The target is a bacterial DUF3775 domain-containing protein.

Target sequence: MLVRLEDLRTALAEDPDRLAEELLPEGSFARAKYEQGIAYLDRPHRPEDADREELERWGLTPEQWSEQMEVALVALRHDLKLDAIREGIGRV

Starting minibinder: MKMTVEEFAKEAKKEVKEQGNKIGEKLVNAGEKQYKEEKMSEERGFKMFIFVFAAISVLQDPELQEYVKSRDSVLFGKIIKEVIEEDEEEQ

Structure prediction before any mutation:
């Protein structure tokens, strides 16, 4: 069954975690990115939560680190949407 | 089921190689080398590879590039600028 990409992207934007669980095979790399990455990035990443060693390694202020974590979360969710689309299309 | 950092790196290398993404290959290889040389914990190594993969995704997607520019993200914005500008100069 063909699903229009625009409709799939809309559904993923509304509830990406649910669709990822439905489409991503257990044990796959894409599933591991979802389970391990989302769980890790959904932790509070306020500036006061920053690890001093990480700040020094990357040359970041605590505020920059917090922003970087949020950007990484958005990018990872986007990558998971693409993985879910490929799995859905590939299984047709 | 949880992947170790080494398993995560192996799968990431396979993905970027299949895509023909030379910059992605460099980022993944550098991350793996750093993880091993610094003897990072699993948590820190996994965080680093999440950032590596997020950067690869941004480099491949103009919508994410616009998002990164709108957020004033220092690391992702710098990666995008250096990779895009460097490639254009070699062309």
């Amino acid at each position: 069954m063909l699903v229009r990409l625009e409709d799939l992207r809309t559904a993923l934007a509304e509830d990406p975690d649910r669709l990822a669980e439905e489409l991503l095979p257990e044990g796959s790399f894409a599933r591991a990115k979802y389970e391990q990455g989302i769980a890790y990035l959904d932790r509070p990443h306020r500036p006061e939560d920053a690890d001093r060693e990480e700040l020094e390694r990357w040359g970041l202020t605590p505020e920059q680190w917090s922003e970087q974590m949020e950007v990484a979360l958005v990018a990872l969710r986007h990558d998971l949407k693409l993985d879910a689309i490929r799995e859905g299309i590939g299984r047709v | 089921m949880k992947m170790t950092v080494e398993e995560f790196a192996k799968e990431a290398k396979k993905e970027v190689k299949e895509q023909g993404n030379k910059i992605g290959e460099k980022l993944v290889n550098a991350g793996e080398k750093q993880y091993k040389e610094e003897k990072m914990s699993e948590e820190r190594g996994f965080k680093m590879f999440i950032f590596v993969f997020a950067a690869i995704s941004v480099l491949q997607d103009p919508e994410l590039q616009e998002y990164v520019k709108s957020r004033d993200s220092v690391l992702f914005g710098k990666i995008i600028k250096e990779v895009i500008e460097e490639d254009e100069e070699e062309q």

Every structure and effect described here comes from computer modelling, not from measurement.

The binder's Phe53 rests against target Phe29 and Lys33, and its Leu75 against target Trp58 and Gln68. Do F53S and L75K leave the target bound more firmly than the starting design, our first parent, does?

Prediction: No, less firmly. The binder can no longer be placed reliably on the target. Losing two hydrophobic contacts at once may be too much, though neither substitution can be blamed alone.

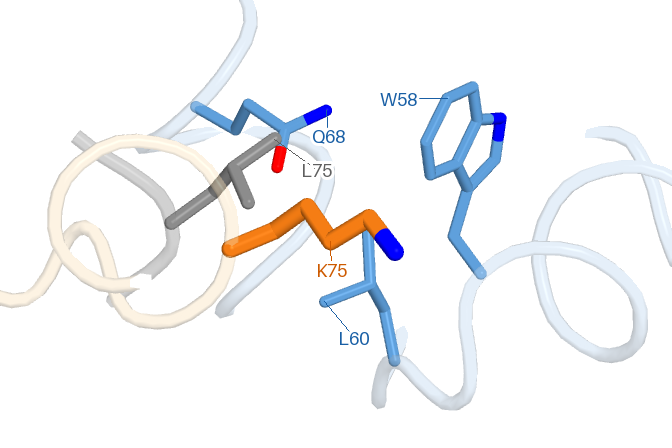
L75K beside target Trp58, Leu60 and Gln68, with the old side chain gray, the new one orange and target residues blue. Here and below, any dashes link polar atoms that lie close in one sampled model; the text follows the consensus of the predictions, so the two can differ.

Binder Val74 touches target Gln64, next to Leu75's contact with Trp58 and Gln68. Does the variant with V74I and L75N lose or gain affinity?

Prediction: Neither, so the parent stays. Asn75 makes no lasting contact, while Ile74 reaches target Glu67, Gln68 and Val71, perhaps compensating.

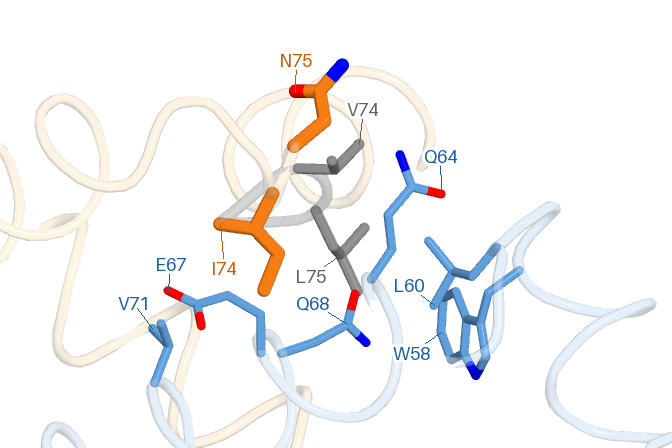
V74I and L75N near target Trp58, Glu67, Gln68 and Val71.

Binder Phe46 lies against target Gln36. With F46L, plus L75Q at the Trp58 and Gln68 contact, does the binder become less sticky?

Prediction: No, equally sticky. Leu46 still meets Gln36, and Gln75 shifts to target Leu60. Position 46 apparently needs no aromatic ring, and 75 can tolerate a neutral polar side chain.

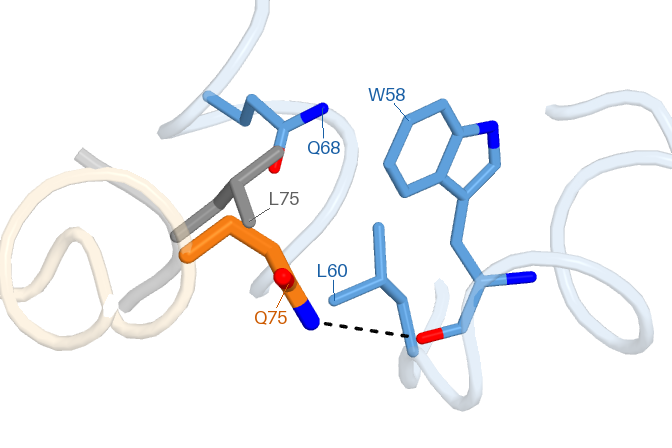
L75Q near target Trp58, Leu60 and Gln68.

Met40, in a binder loop, has no consistent partner on the target. Suppose M40L is present: is this a poorer binder?

Prediction: No, about as good as before. Leu40 leans on target Arg57, but a small contact with a flexible, charged side chain probably adds little.

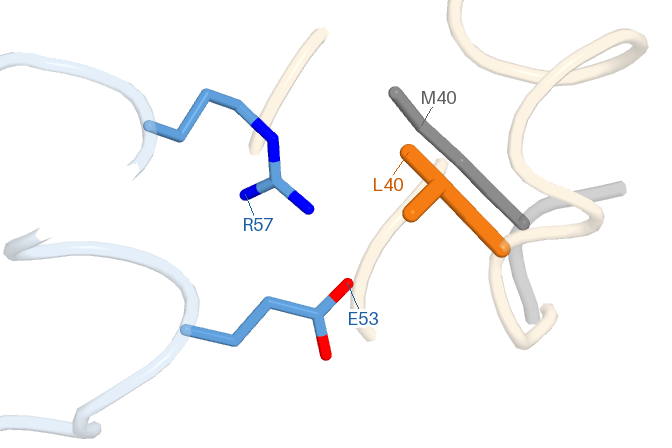
M40L near target Glu53 and Arg57.

On the binder, Glu11 touches target Phe29, Glu38 forms a salt bridge with target Arg57, and Glu63 has no regular partner. Is binding preserved with E11H, E38S and E63R?

Prediction: Yes, essentially preserved. His11 stays on Phe29, Ser38 gives up the bridge, and Arg63 sits near the similarly charged target Arg9. The bridge seems dispensable, perhaps because water competes for exposed charges.

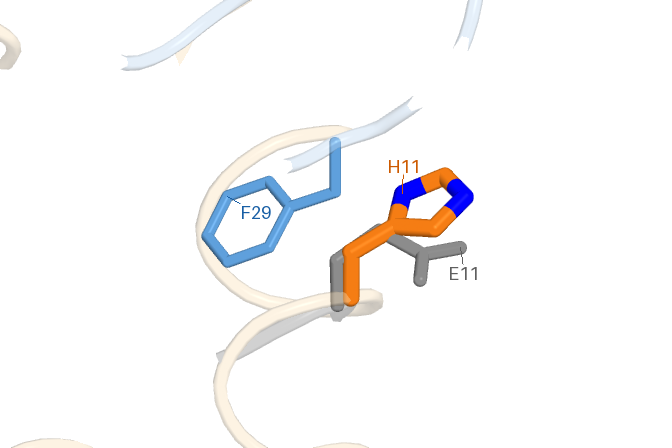
E11H beside target Phe29.

Binder Arg44 pairs with target Glu53 but also lies near positive Arg57. Should we worry that R44K might wreck binding?

Prediction: No, it seems to leave binding alone. Lys44 keeps the salt bridge and avoids Arg57, suggesting that either positive side chain serves.

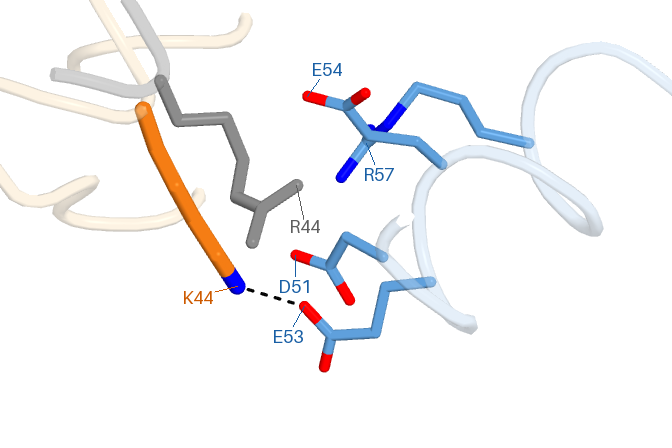
R44K among target Asp51, Glu53, Glu54 and Arg57.

Binder Glu15 touches target Phe29 near negative Asp79, and Glu38 bridges to target Arg57. Binder Arg71 lies on target Glu67 and Val71, with salt bridges to Glu67 and Glu70. Do E15S, E38N and R71K give a firmer hold?

Prediction: No, just as firm. Ser15 keeps Phe29 without the repulsion, Asn38 loses its partner, and Lys71 retains only Val71. Either the bridges matter little or the changes offset one another. The starting design remains the parent.

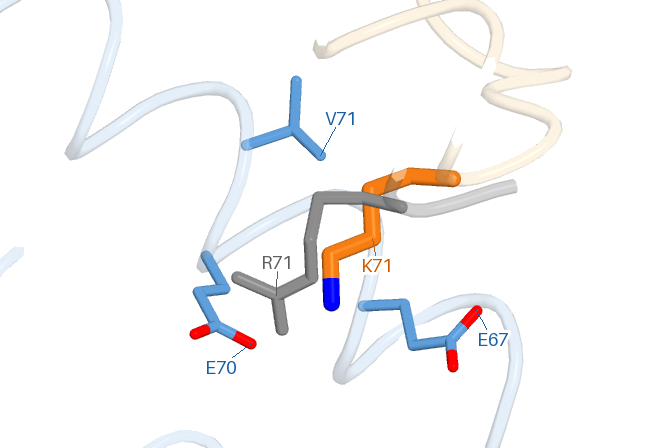
R71K beside target Glu67, Glu70 and Val71.

Binder Lys22 and Met40 make no lasting target contact, while Phe53, in the third helix, sits on target Phe29 and Lys33. Is affinity lost or gained with K22E, M40L and F53I?

Prediction: It is gained, and this variant becomes the parent. Ile53 keeps both partners, Glu22 stays out of contact, and Leu40 grazes target Arg57. Binder Ala12 now reaches target Phe29, and Ile79 reaches target Trp58. A smaller hydrophobic side chain at 53 may let the helices settle closer, but that substitution is not tested alone.

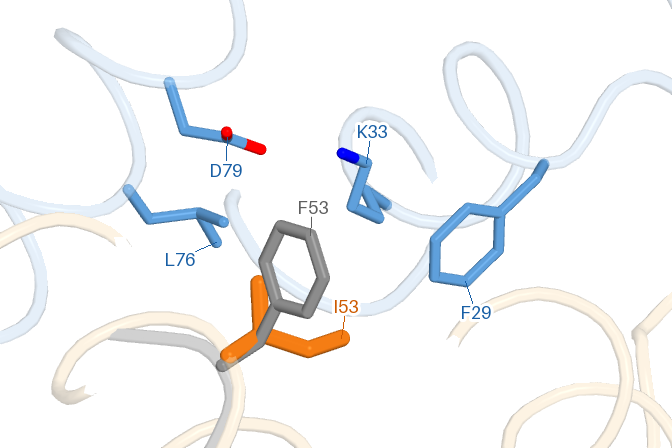
F53I among target Phe29, Lys33, Leu76 and Asp79.

Binder Met3 covers target Phe29 and Ala32 and makes a backbone hydrogen bond to Gln36; binder Glu38 pairs with target Arg57. Do M3N and E38R make the binder less sticky?

Prediction: Yes, less sticky, so both are dropped. Asn3 only brushes target Glu35 and Gln36, and Arg38 puts a positive charge against Arg57. Lost hydrophobic cover and repulsion are both plausible causes.

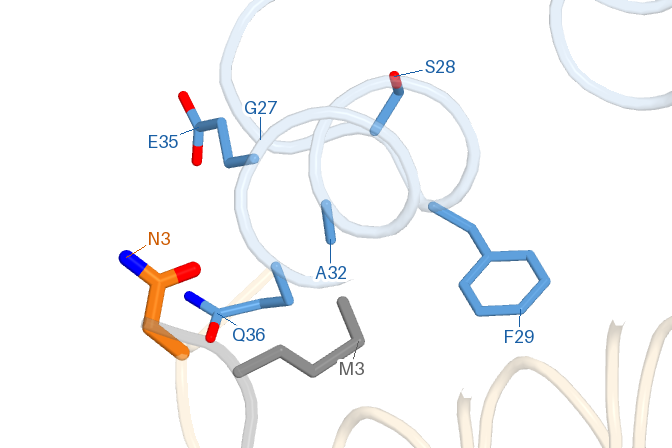
M3N near target Phe29, Ala32, Glu35 and Gln36.

The binder's Met1 has no steady partner, and its Ala54 faces target Ala72. Suppose we introduce M1S and A54G: do we get a poorer binder?

Prediction: No, a better one, which becomes the parent. Ser1 remains free and Gly54 just grazes target Ala75, while binder Met48 and Phe51 both gain contact with target Trp58. Glycine usually destabilizes a helix, but removing a methyl group here may let this one seat better. A contribution from M1S cannot be excluded.

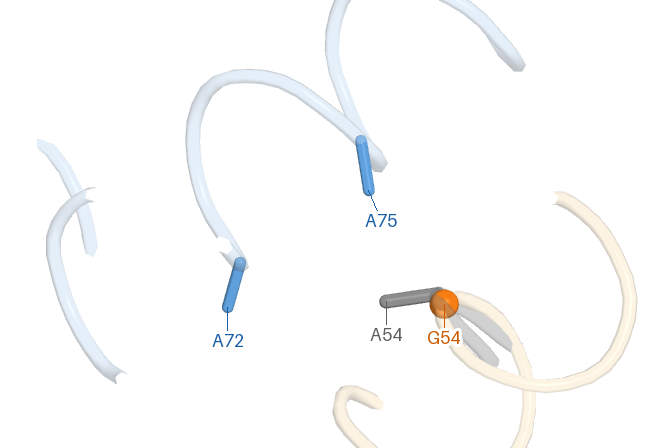
A54G opposite target Ala72 and Ala75.

In this parent, the binder's loop residue Val74 lightly touches target Leu60, Gln64 and Gln68. Is binding preserved in the V74L variant?

Prediction: No, it is reduced, and valine stays. Leu74 settles on Leu60, but binder Met48 and Phe51 lose target Trp58. Leucine's shape may shift the binder, trading central contacts for a peripheral one.

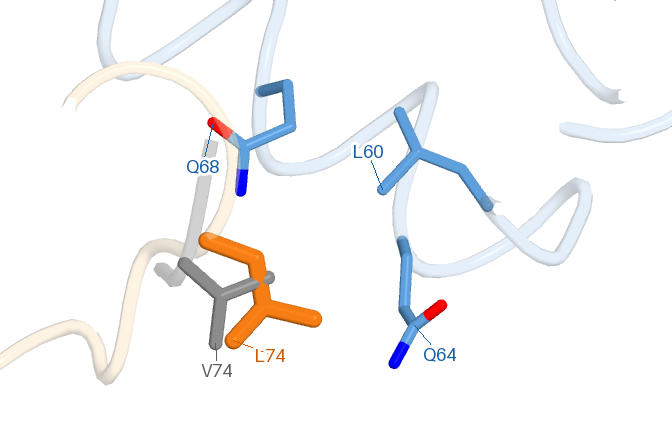
V74L near target Leu60, Gln64 and Gln68.

Binder Met3 still covers target Phe29 and Ala32, and Phe51 nestles among target Trp58, Gln68, Met69 and Ala72. Is there reason to fear for binding with M3L and F51V?

Prediction: Yes, binding is expected to worsen. Leu3 keeps Ala32 and the backbone bond to target Gln36 but loses Phe29, and Val51 scarcely reaches Gln68 and Met69. Valine is probably too small to replace the ring, although either substitution could be responsible.

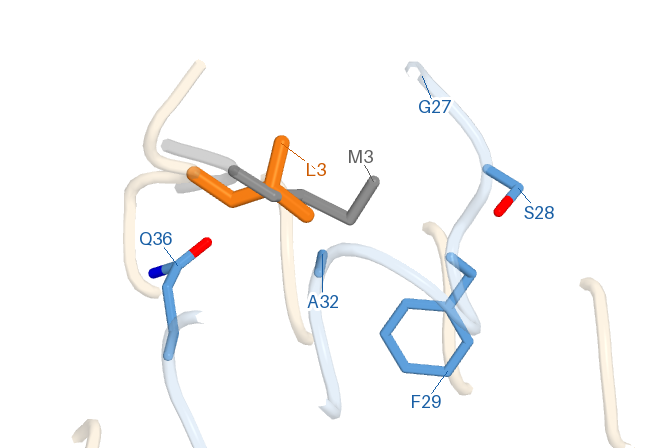
M3L near target Phe29, Ala32 and Gln36.

Now M3F changes that same methionine on target Phe29 and Ala32, and L75I changes the leucine on target Trp58 and Gln68. Is the target held more firmly than by the parent?

Prediction: No, less firmly. Phe3 keeps the old contacts and adds target Gly27 and Ser28, but binder Ile53 loses Phe29. Ile75 exchanges Trp58 for target Leu60. Earlier variants tolerate losing the contact between position 75 and Trp58, so crowding around Phe29 is a possible, unproven explanation.

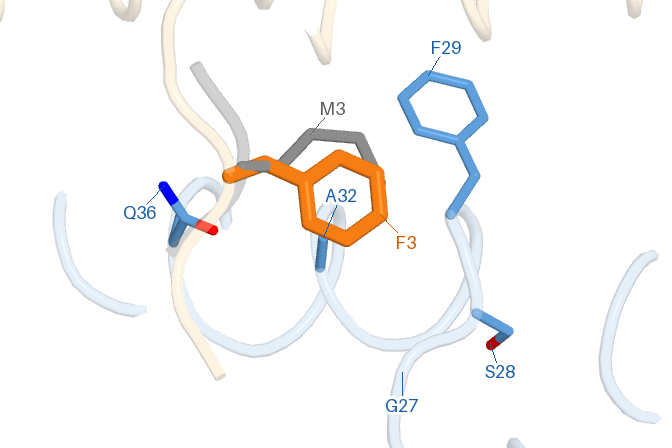
M3F beside target Gly27, Ser28, Phe29, Ala32 and Gln36.

Lys47, in the binder's third helix, lies along target Tyr40 and Glu54. Does K47L lose or gain affinity?

Prediction: It gains affinity and becomes the parent. Leu47 keeps both neighbours and adds target Trp65 and Met69. This single substitution suggests that the site is largely hydrophobic despite the nearby glutamate, and that leucine fills it without the cost of burying a charge.

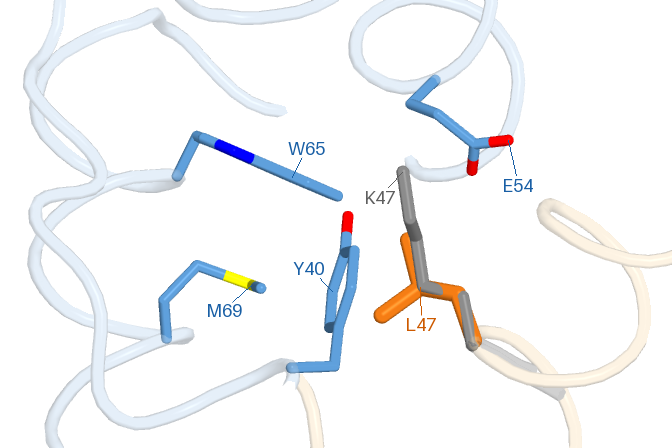
K47L among target Tyr40, Glu54, Trp65 and Met69.

Binder Gln34 skims target Arg57, and Arg44 now bridges to target Asp51, Glu53 and Glu54. With Q34E and R44K, does the binder become less sticky?

Prediction: No, equally sticky, and the parent stands. Glu34 forms no salt bridge with Arg57, while Lys44 keeps those to Asp51 and Glu53. Again, lysine seems adequate for this acidic patch.

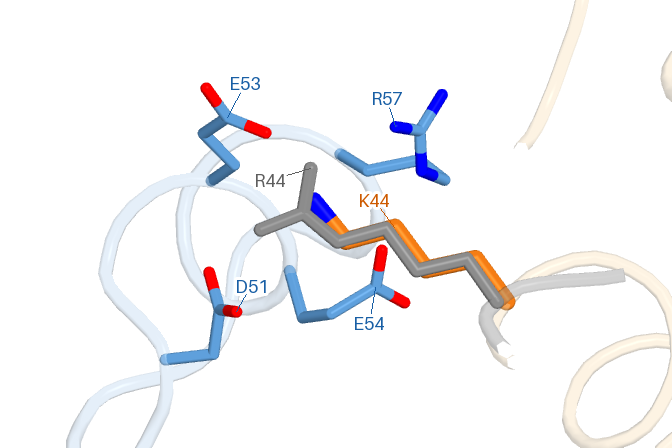
R44K facing target Asp51, Glu53, Glu54 and Arg57.

Binder Ser73 hydrogen-bonds to target Gln68 and touches Val71, and Lys78 hydrogen-bonds to the backbone of target Trp58. Suppose both change, as S73D and K78E: is the binder poorer?

Prediction: Yes, poorer, so neither is kept. Asp73 preserves serine's contacts, but Glu78 loses its hold and binder Ile79 leaves Trp58. Glutamate cannot donate lysine's hydrogen bond, and both substitutions add negative charge near an acidic surface, so either could contribute.

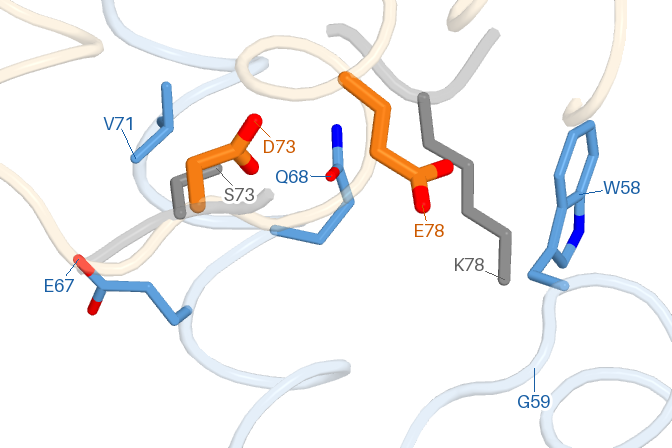
S73D and K78E near target Trp58, Gly59, Gln68 and Val71.

Binder Phe8 sits on target Phe29, Ala32 and Lys33, Glu11 touches target Phe29, and Asp72 brushes target Glu67. Does binding survive F8Y, E11D and D72N intact?

Prediction: No, it is reduced. Tyr8 keeps Phe29 and Lys33 but hydrogen-bonds to Ala32's backbone instead of packing against that residue. Asp11 and Asn72 keep the old partners. These contacts do not clearly explain the decline.

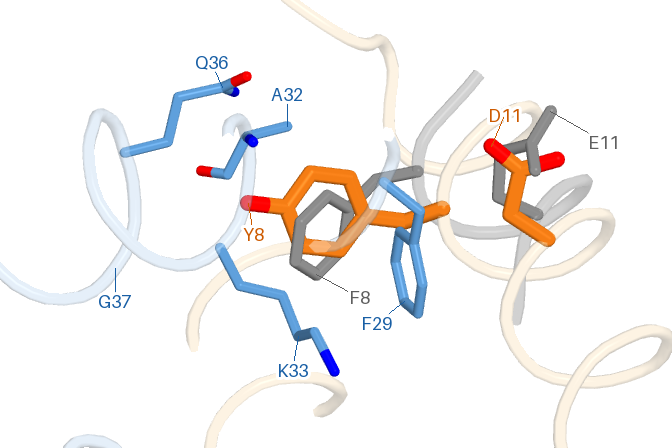
F8Y and E11D near target Phe29, Ala32 and Lys33.

The best design overall is the K47L variant, which also carries M1S, K22E, M40L, F53I and A54G. It is predicted to bind far better than the starting design, with a confidently modelled interface.

Final sequence: SKMTVEEFAKEAKKEVKEQGNEIGEKLVNAGEKQYKEEKLSEERGFLMFIFVIGAISVLQDPELQEYVKSRDSVLFGKIIKEVIEEDEEEQ

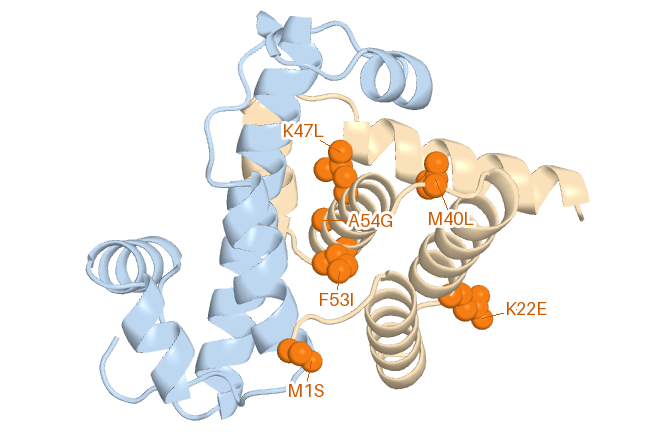
The final complex, with the target pale blue, the binder pale orange and the side chains that differ from the start as orange spheres.

What does this target want from a binder? The predictions favor hydrophobic cover on two patches. Around target Phe29, Ala32 and Lys33, that means binder Met3, Phe8 and Ile53. Around target Tyr40, Trp58, Trp65 and Met69, it means Leu47, Met48 and the large ring of Phe51, helped by Ile79. Leucine at 47 is the only gain traced to a single substitution. Glycine at binder position 54, opposite target Ala72 and Ala75, accompanies another gain, suggesting that very little bulk belongs there.

At the edges, the predictions favor keeping the binder's Val74 and Lys78, and accept either arginine or lysine at 44, facing target Asp51 and Glu53. The salt bridges from binder positions 38 and 71 appear negotiable. The models argue against leucine at 74 and, less certainly because the changes come in combinations, against replacing Met3, shrinking Phe51, putting serine at 53, setting a positive charge against target Arg57, or making binder positions 73 and 78 acidic.